Fitting a nanobody to an invasion associated locus B family protein

The site on this invasion associated locus B family protein from Acetobacteraceae poses a mixed chemical problem. Its strands expose aromatic and aliphatic side chains among polar ones, and its loops carry both positive and negative charges. A binder must cover the greasy patches while finding partners for the polar groups it buries.

The target sequence is: MLTALAALVAIPALAQQRGGAAQTQPQQQQQPRRLGDFQAWTAAVHQEGGQKVCYAFTRATRTDPAREGVILTVTHRVNGRDQVALSAGYAYPRNAAVTVAVGQTQIPFYTGGNSAFARDGRAAVAAFRGGLTATARGPRAGGRGTATDTFSLSGFSAAYEAISQECPAGRR

The starting nanobody is: QVQLVESGGGLVQPRGSLRLSCAASGFTFFLLYMSWYRQAPGKEREMVSTIRWDDGRTNYSDSVKGRFTISRDNAKNTVYLHMNSLKPEDTAVYYCNATFADKNPWGQGTQVTVSS

Modelled complex:
């Protein structure tokens, strides 16, 4: 047993120096980064094609009918801020109208596929900042009856502030 | 760029089994859920099963409970639907749907036909 292979341990330093010397990498981090959890809301940022996209989202706290996949999201993109979307957890009937209520304020949403989108995202954000609960109402699958989904707005203002700081309105 | 690719559909005898798969690629947002829907001729698209991506919690429509099982492979970003005890009423195009925070893309669908 005389064949010693002791020289292999000395090479780990080369790998570390190569990793530590990179100032610019052709493939930067493309994975989403969590900015924080703010009570019911999660804020995150991602880069796509060299452009930041920031979003805050929450899952419904109650759904009727009961189902999964019901998400309320506010997104800042370079080409559009305050993009407010609802993932309904089912496909809306064609030409469905959806309303999201916060207290006495009602925000109209239009639909496409499984999603509804605020017609006025800035108005929706303003209502969310001032409220405790958002309630989405729209037609159920098949067009008969009403789906009613409830979201907590606890932590929305903090999550919204986080995504707005990370993705500021065009500098200007 | 998000692509959802379904596979595994086909013609099967009653009480037979099939396994569908759907691989997600080209996405950059957190994947929150993957779901199977189906649409029979002349009917509305309906939810079949959903899996929450972070913890694997599942949900099923009443019409498939006990016969279908949804599962995931997080490393491959792939969802599966194991369909057992198939009935002619399960004949439909089966669609994969993914839930991201900002979008809800669909696959192109795979046909499942259960002969009577």
């Amino acid at each position: 047993m005389l064949t010693a292979l002791a020289a292999l341990v000395a090479i780990p330093a080369l790998a570390q120096q190569r990793g530590g010397a990179a100032q610019t990498q052709p493939q930067q981090q493309q994975q989403p980064r969590r900015l924080g959890d703010f009570q019911a809301w999660t804020a995150a940022v991602h880069q796509e094609g060299g452009q930041k996209v920031c979003y805050a989202f929450t899952r419904a706290t109650r759904t009727d009918p009961a189902r999964e996949g019901v998400i309320l999201t506010v997104t800042h993109r370079v080409n559009g801020r305050d993009q407010v979307a609802l993932s309904a957890g089912y496909a809306y009937p064609r030409n469905a109208a959806v309303t999201v209520a916060v207290g006495q304020t009602q925000i109209p949403f239009y639909t496409g596929g499984n999603s509804a989108f605020a017609r006025d995202g800035r108005a929706a954000v303003a209502a969310f900042r001032g409220g405790l609960t958002a309630t989405a109402r729209g037609p159920r699958a098949g067009g008969r009856g009403t789906a009613t989904d409830t979201f907590s707005l606890s932590g929305f203002s903090a999550a919204y502030e986080a995504i707005s700081q990370e993705c500021p309105a065009g500098r200007r | 760029q998000v692509q959802l690719v379904e596979s595994g559909g086909g013609l099967v005898q009653p009480r037979g089994s099939l396994r569908l798969s759907c691989a997600a690629s080209g996405f950059t947002f957190f994947l929150l859920y993957m779901s199977w829907y189906r649409q029979a001729p002349g009917k509305e698209r309906e939810m079949v099963s959903t899996i929450r991506w972070d913890d694997g919690r599942t949900n099923y429509s009443d019409s498939v409970k006990g016969r279908f099982t949804i599962s995931r492979d997080n490393a491959k970003n792939t969802v599966y639907l194991h369909m057992n005890s198939l009935k002619p009423e399960d004949t439909a195009v089966y669609y994969c749907n993914a839930t991201f925070a900002d979008k809800n893309p669909w696959g192109q669908g795979t046909q499942v036909t259960v002969s009577s």

Residues are numbered sequentially along each chain, not by an antibody scheme. All structures and changes in binding here come from computation rather than experiment.

At the outset, the nanobody's CDR1 lies against target residues including P32, Y55, F57 and I71. D54 in CDR2 pairs with target R59, and CDR3 reaches target T73, R77 and N114. Each candidate is compared with the working design, the best so far.

The first candidate, Y33I/D102Y, ranks far better than the start. In CDR3, D102 gives up a salt bridge to target R77, but the tyrosine packs on target H46, V53 and Y55, hydrogen-bonds to H46 and holds R77 through a backbone hydrogen bond. In CDR1, I33 still covers target E68 and G69 but loses the hydrogen bonds to R59 and E68. The new packing at 102 plausibly drives the gain, though the pair is tested together. Both mutations enter the working design.

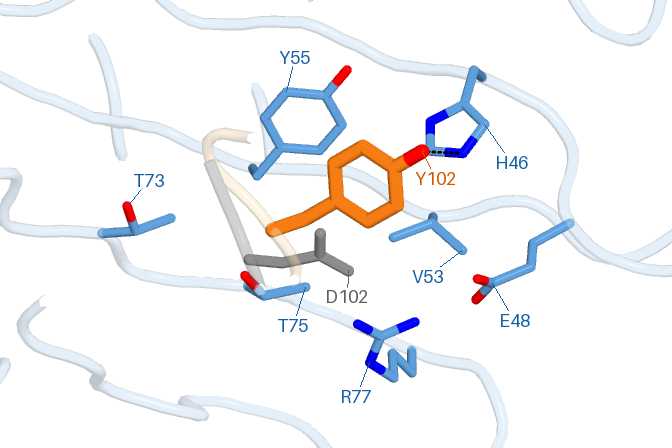
D102Y is shown with the old side chain in gray, the new one in orange, and target residues including H46, V53, Y55 and R77 in blue. Throughout, dashed lines are the polar contacts of just the one model drawn; the description keeps to bonds found in a majority of the models.

N97V/A101Y, both in CDR3, is predicted to impair binding severely and is set aside. No reliable pose emerges. Valine cannot supply the side-chain hydrogen bond from N97 to target N114, and tyrosine may be too bulky where A101 sits against target Y55 and F57. Either could be responsible.

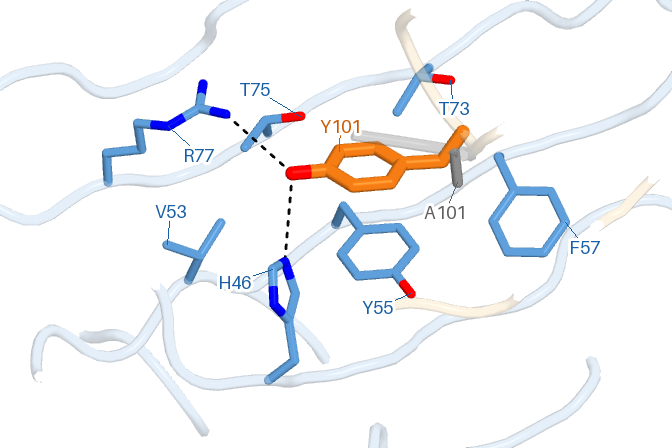
A101Y is shown with target Y55, F57 and T73.

T99I/Y102D is far inferior by the score. In CDR3, I99 packs on target G69, where threonine only grazed I71 and S87. The restored D102 abandons target H46, V53 and Y55 without regaining its salt bridge to R77. The pose shifts, and framework Y37 leaves target Y90 and A91. This fits a need for packing at 102, although T99I may share the blame.

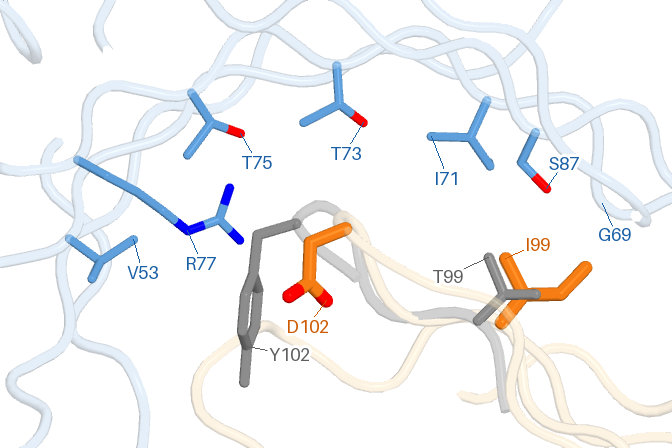
Y102D and T99I are shown with target V53, G69, I71, R77 and S87.

F30L/Y102H also ranks far worse. F30 in CDR1 spreads over target R34, A44, Y55 and F57, whereas leucine reaches only P32 and Y55. H102 keeps target Y55 and the backbone bond to R77 but loses H46 and V53. Thinner coverage at either position could explain the decline, and neither mutation is kept.

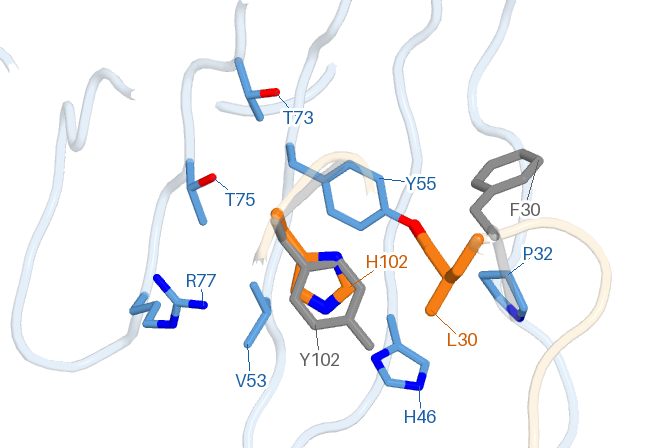
Y102H and F30L are shown with target P32, H46, V53 and Y55.

F29S/A101P is expected to be a stronger binder and becomes the working design. In CDR1, serine all but loses the contact F29 made with target P32, which binder F30 picks up. P101 keeps alanine's packing on target Y55 and F57 and its backbone hydrogen bond to T73. Proline may stiffen CDR3 in a useful shape, but its contribution cannot be separated from that of serine.

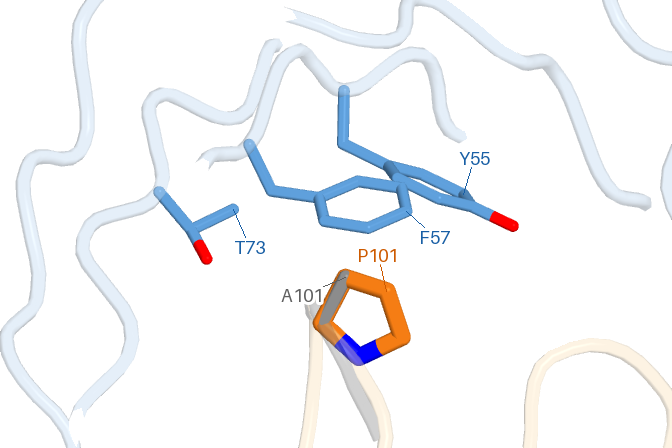
A101P is shown with target Y55, F57 and T73.

With I33R/K103R, the ranking falls sharply. R33 packs on target E68 and G69 as isoleucine did, and R103 in CDR3 retains lysine's salt bridge to target E48, so these contacts do not explain the fall. A positive charge at 33 may be unwelcome near target R59, which binder L32 no longer touches. The working design stands.

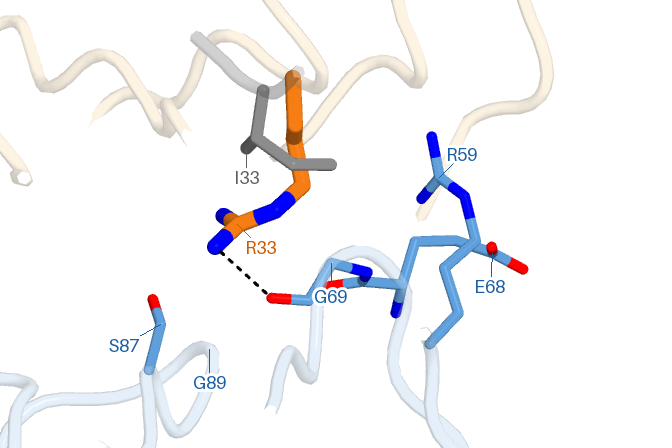
I33R is shown with target R59, E68 and G69.

F30Y/R57V is predicted to be very harmful and is dropped. Y30 gains a hydrogen bond to target R34 but loses packing on R34 and A44. In CDR2, R57 had packed against target E68 and formed a salt bridge with it, while valine scarcely reaches it. Depriving that carboxylate of a partner is a plausible cost, though both mutations remain suspects.

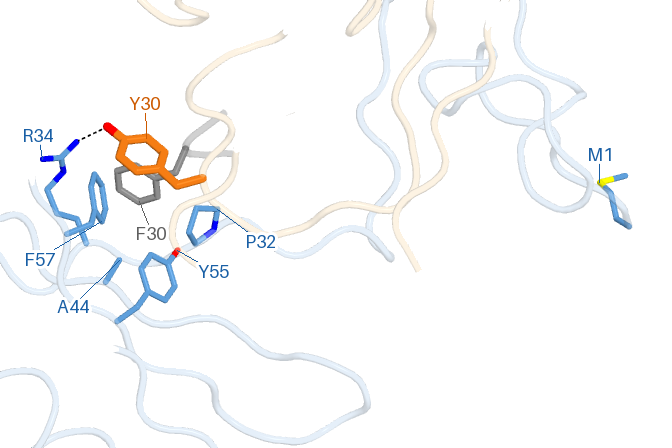
F30Y is shown with target P32, R34, A44 and F57.

P101H, made alone, ranks far worse. It yields no dependable pose, whereas proline nestles against target Y55 and F57 with its backbone bonded to T73. Alanine and proline both fit here, and both candidates with an aromatic ring at 101 fail to settle, which suggests that space is tight.

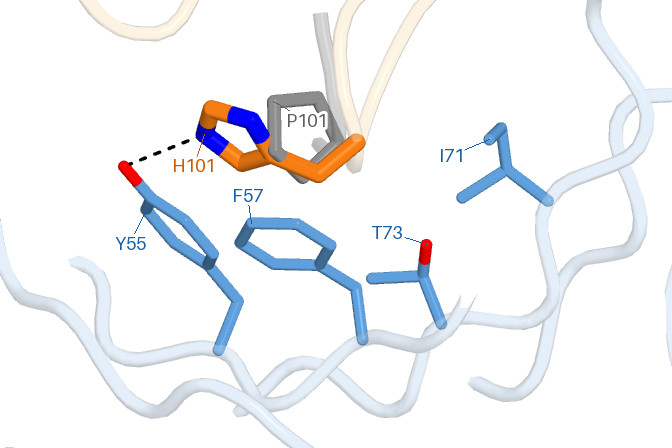
P101H is shown with target Y55, F57, I71 and T73.

The reversion I33Y is predicted to improve binding and joins the working design. Tyrosine keeps the packing on target E68 and G69, adds I71, and restores the hydrogen bonds to R59 and E68. Its ring and hydroxyl appear to suit a spot that needs both cover and a polar partner. In hindsight, the first candidate probably owed its gain to D102Y.

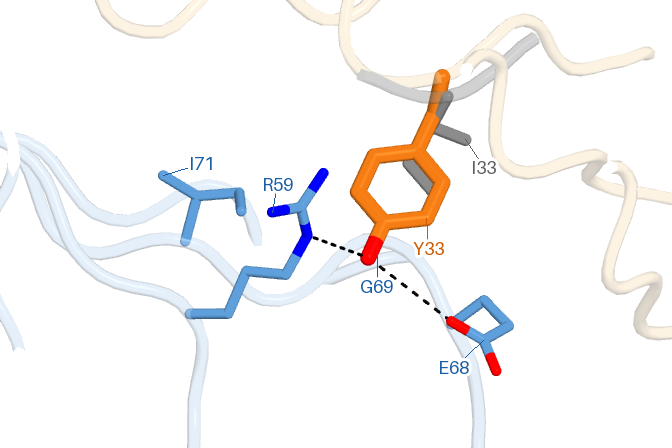
I33Y is shown with target R59, E68, G69 and I71.

N59Y, in CDR2, leaves the ranking about the same and is not adopted. Tyrosine lies against target R67 and E68 just as asparagine does, so the larger ring finds no new partner on this loop.

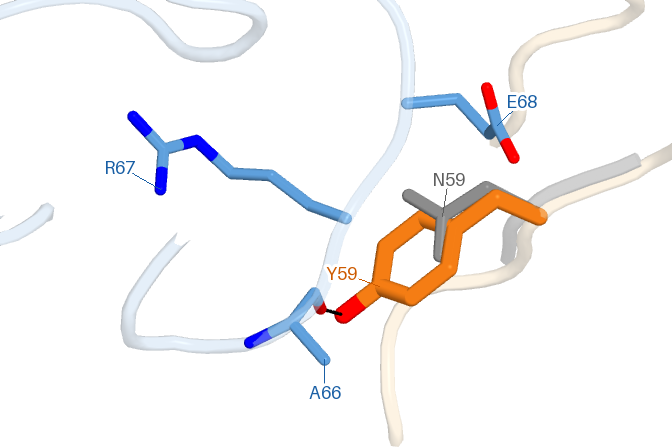
N59Y is shown with target A66, R67 and E68.

F30Y/N59H is predicted to be harmless but no better, so the working design stays. Y30 keeps phenylalanine's packing on target P32, R34 and A44, adds Y55 and F57, and hydrogen-bonds to R34. H59 preserves the contacts with target R67 and E68. Since tyrosine is tolerated at 30 here, R57V looks the likelier cause of the earlier loss, although binder position 33 has changed in between.

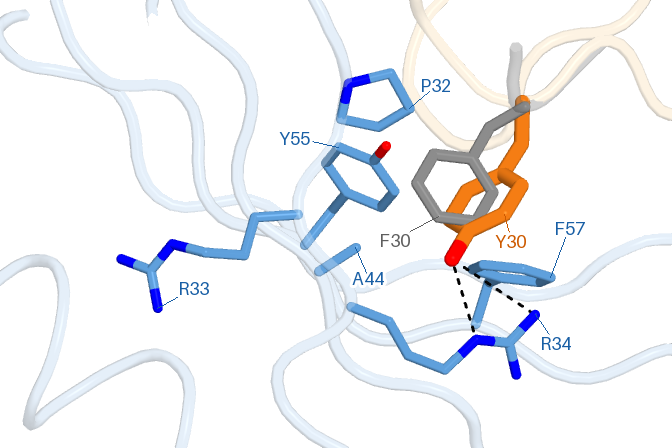
F30Y is shown with target P32, R34, A44, Y55 and F57.

N59D/N104T ranks level with the working design and is not carried forward. D59 keeps its packing on target R67 and E68 and adds a hydrogen bond to the E68 backbone. In CDR3, T104 retains asparagine's hydrogen bonds to target N114 and S115 but loses the one to S87. The changes may offset each other, or each may matter little.

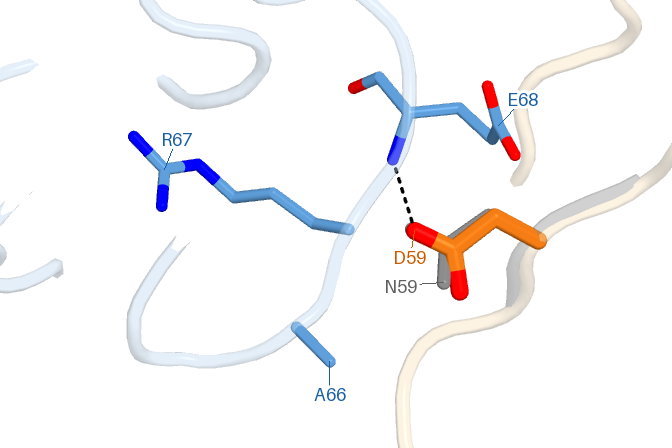
N59D is shown with target A66, R67 and E68.

For Y102V, predicted binding is essentially unchanged, and tyrosine stays. Valine packs on target H46 and Y55 but gives up V53 and the hydrogen bonds to H46 and R77, while binder S29 gains a hydrogen bond to target Y55. Nonpolar cover of H46 and Y55 may therefore be what counts at 102. Aspartate and histidine, in their poorly ranked candidates, both left H46 uncovered.

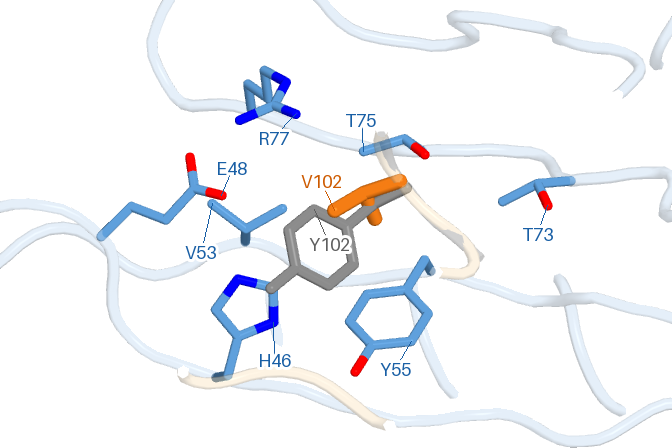
Y102V is shown with target H46, V53, Y55 and R77.

F27D/K103N is neither superior nor inferior by the score and is not kept. F27 in CDR1 has no lasting contact, and aspartate only brushes target H46 and Q47. N103 loses the salt bridge to target E48, and binder Y33 loses its hydrogen bond to target E68. The E48 pairing seems dispensable, perhaps because water can satisfy those charges instead.

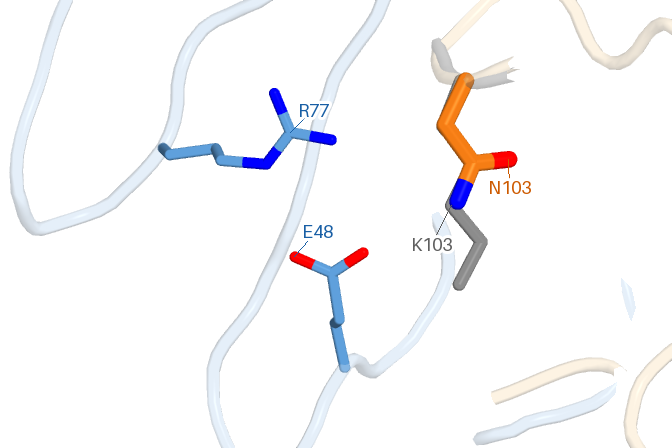
K103N is shown with target E48 and R77.

R57N/N104T likewise makes no clear difference to the ranking, and the working design is retained. N57 replaces arginine's salt bridge and packing with a hydrogen bond to target E68, while T104 again bonds to target N114 and S115 without S87. Set beside the valine candidate, this suggests that binder position 57 needs a polar partner for E68, though not necessarily a charged one.

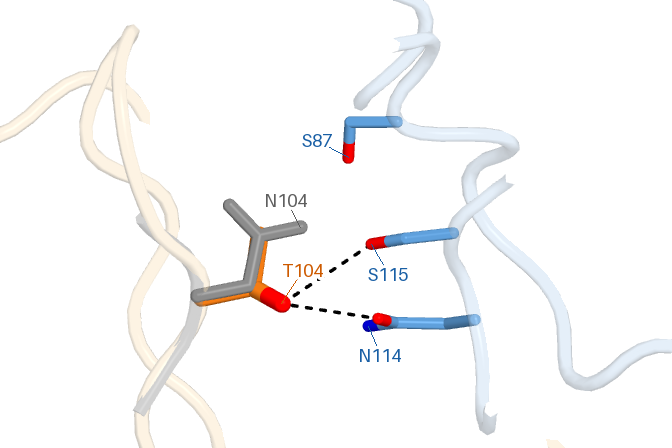
N104T is shown with target S87, N114 and S115.

The best design overall carries F29S/A101P/D102Y, with Y33 restored. It ranks far better than the start, and its interface is predicted with confidence.

Its sequence is: QVQLVESGGGLVQPRGSLRLSCAASGFTSFLLYMSWYRQAPGKEREMVSTIRWDDGRTNYSDSVKGRFTISRDNAKNTVYLHMNSLKPEDTAVYYCNATFPYKNPWGQGTQVTVSS

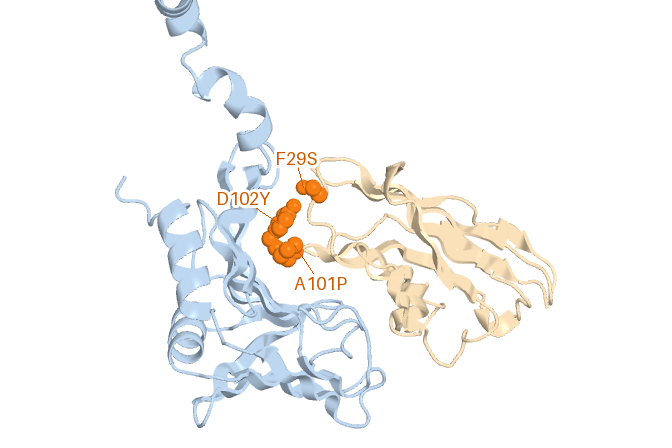
The final complex is shown with the target in pale blue, the binder in pale orange, and the side chains that differ from the start as orange spheres.

The predictions favor a binder that covers the target's nonpolar strand surface closely. Binder position 102 does best with a side chain that packs on target H46 and Y55, either tyrosine or valine. Position 101 suits a compact residue such as proline against target Y55 and F57, and position 30 suits phenylalanine or tyrosine over target P32, R34 and A44. At the charged loop, the predictions favor tyrosine at binder position 33, reaching target R59 and E68, and a polar partner for E68 at position 57. Binder positions 59, 103 and 104 appear more forgiving. Binder L32, Y37 and D54 also contact the target but were never varied.

The clearest thing to avoid is a bulky ring at binder position 101. Aspartate or histidine at 102, leucine at 30, arginine at 33 and valine at 57 are also suspect, though each ranked poorly only alongside another mutation.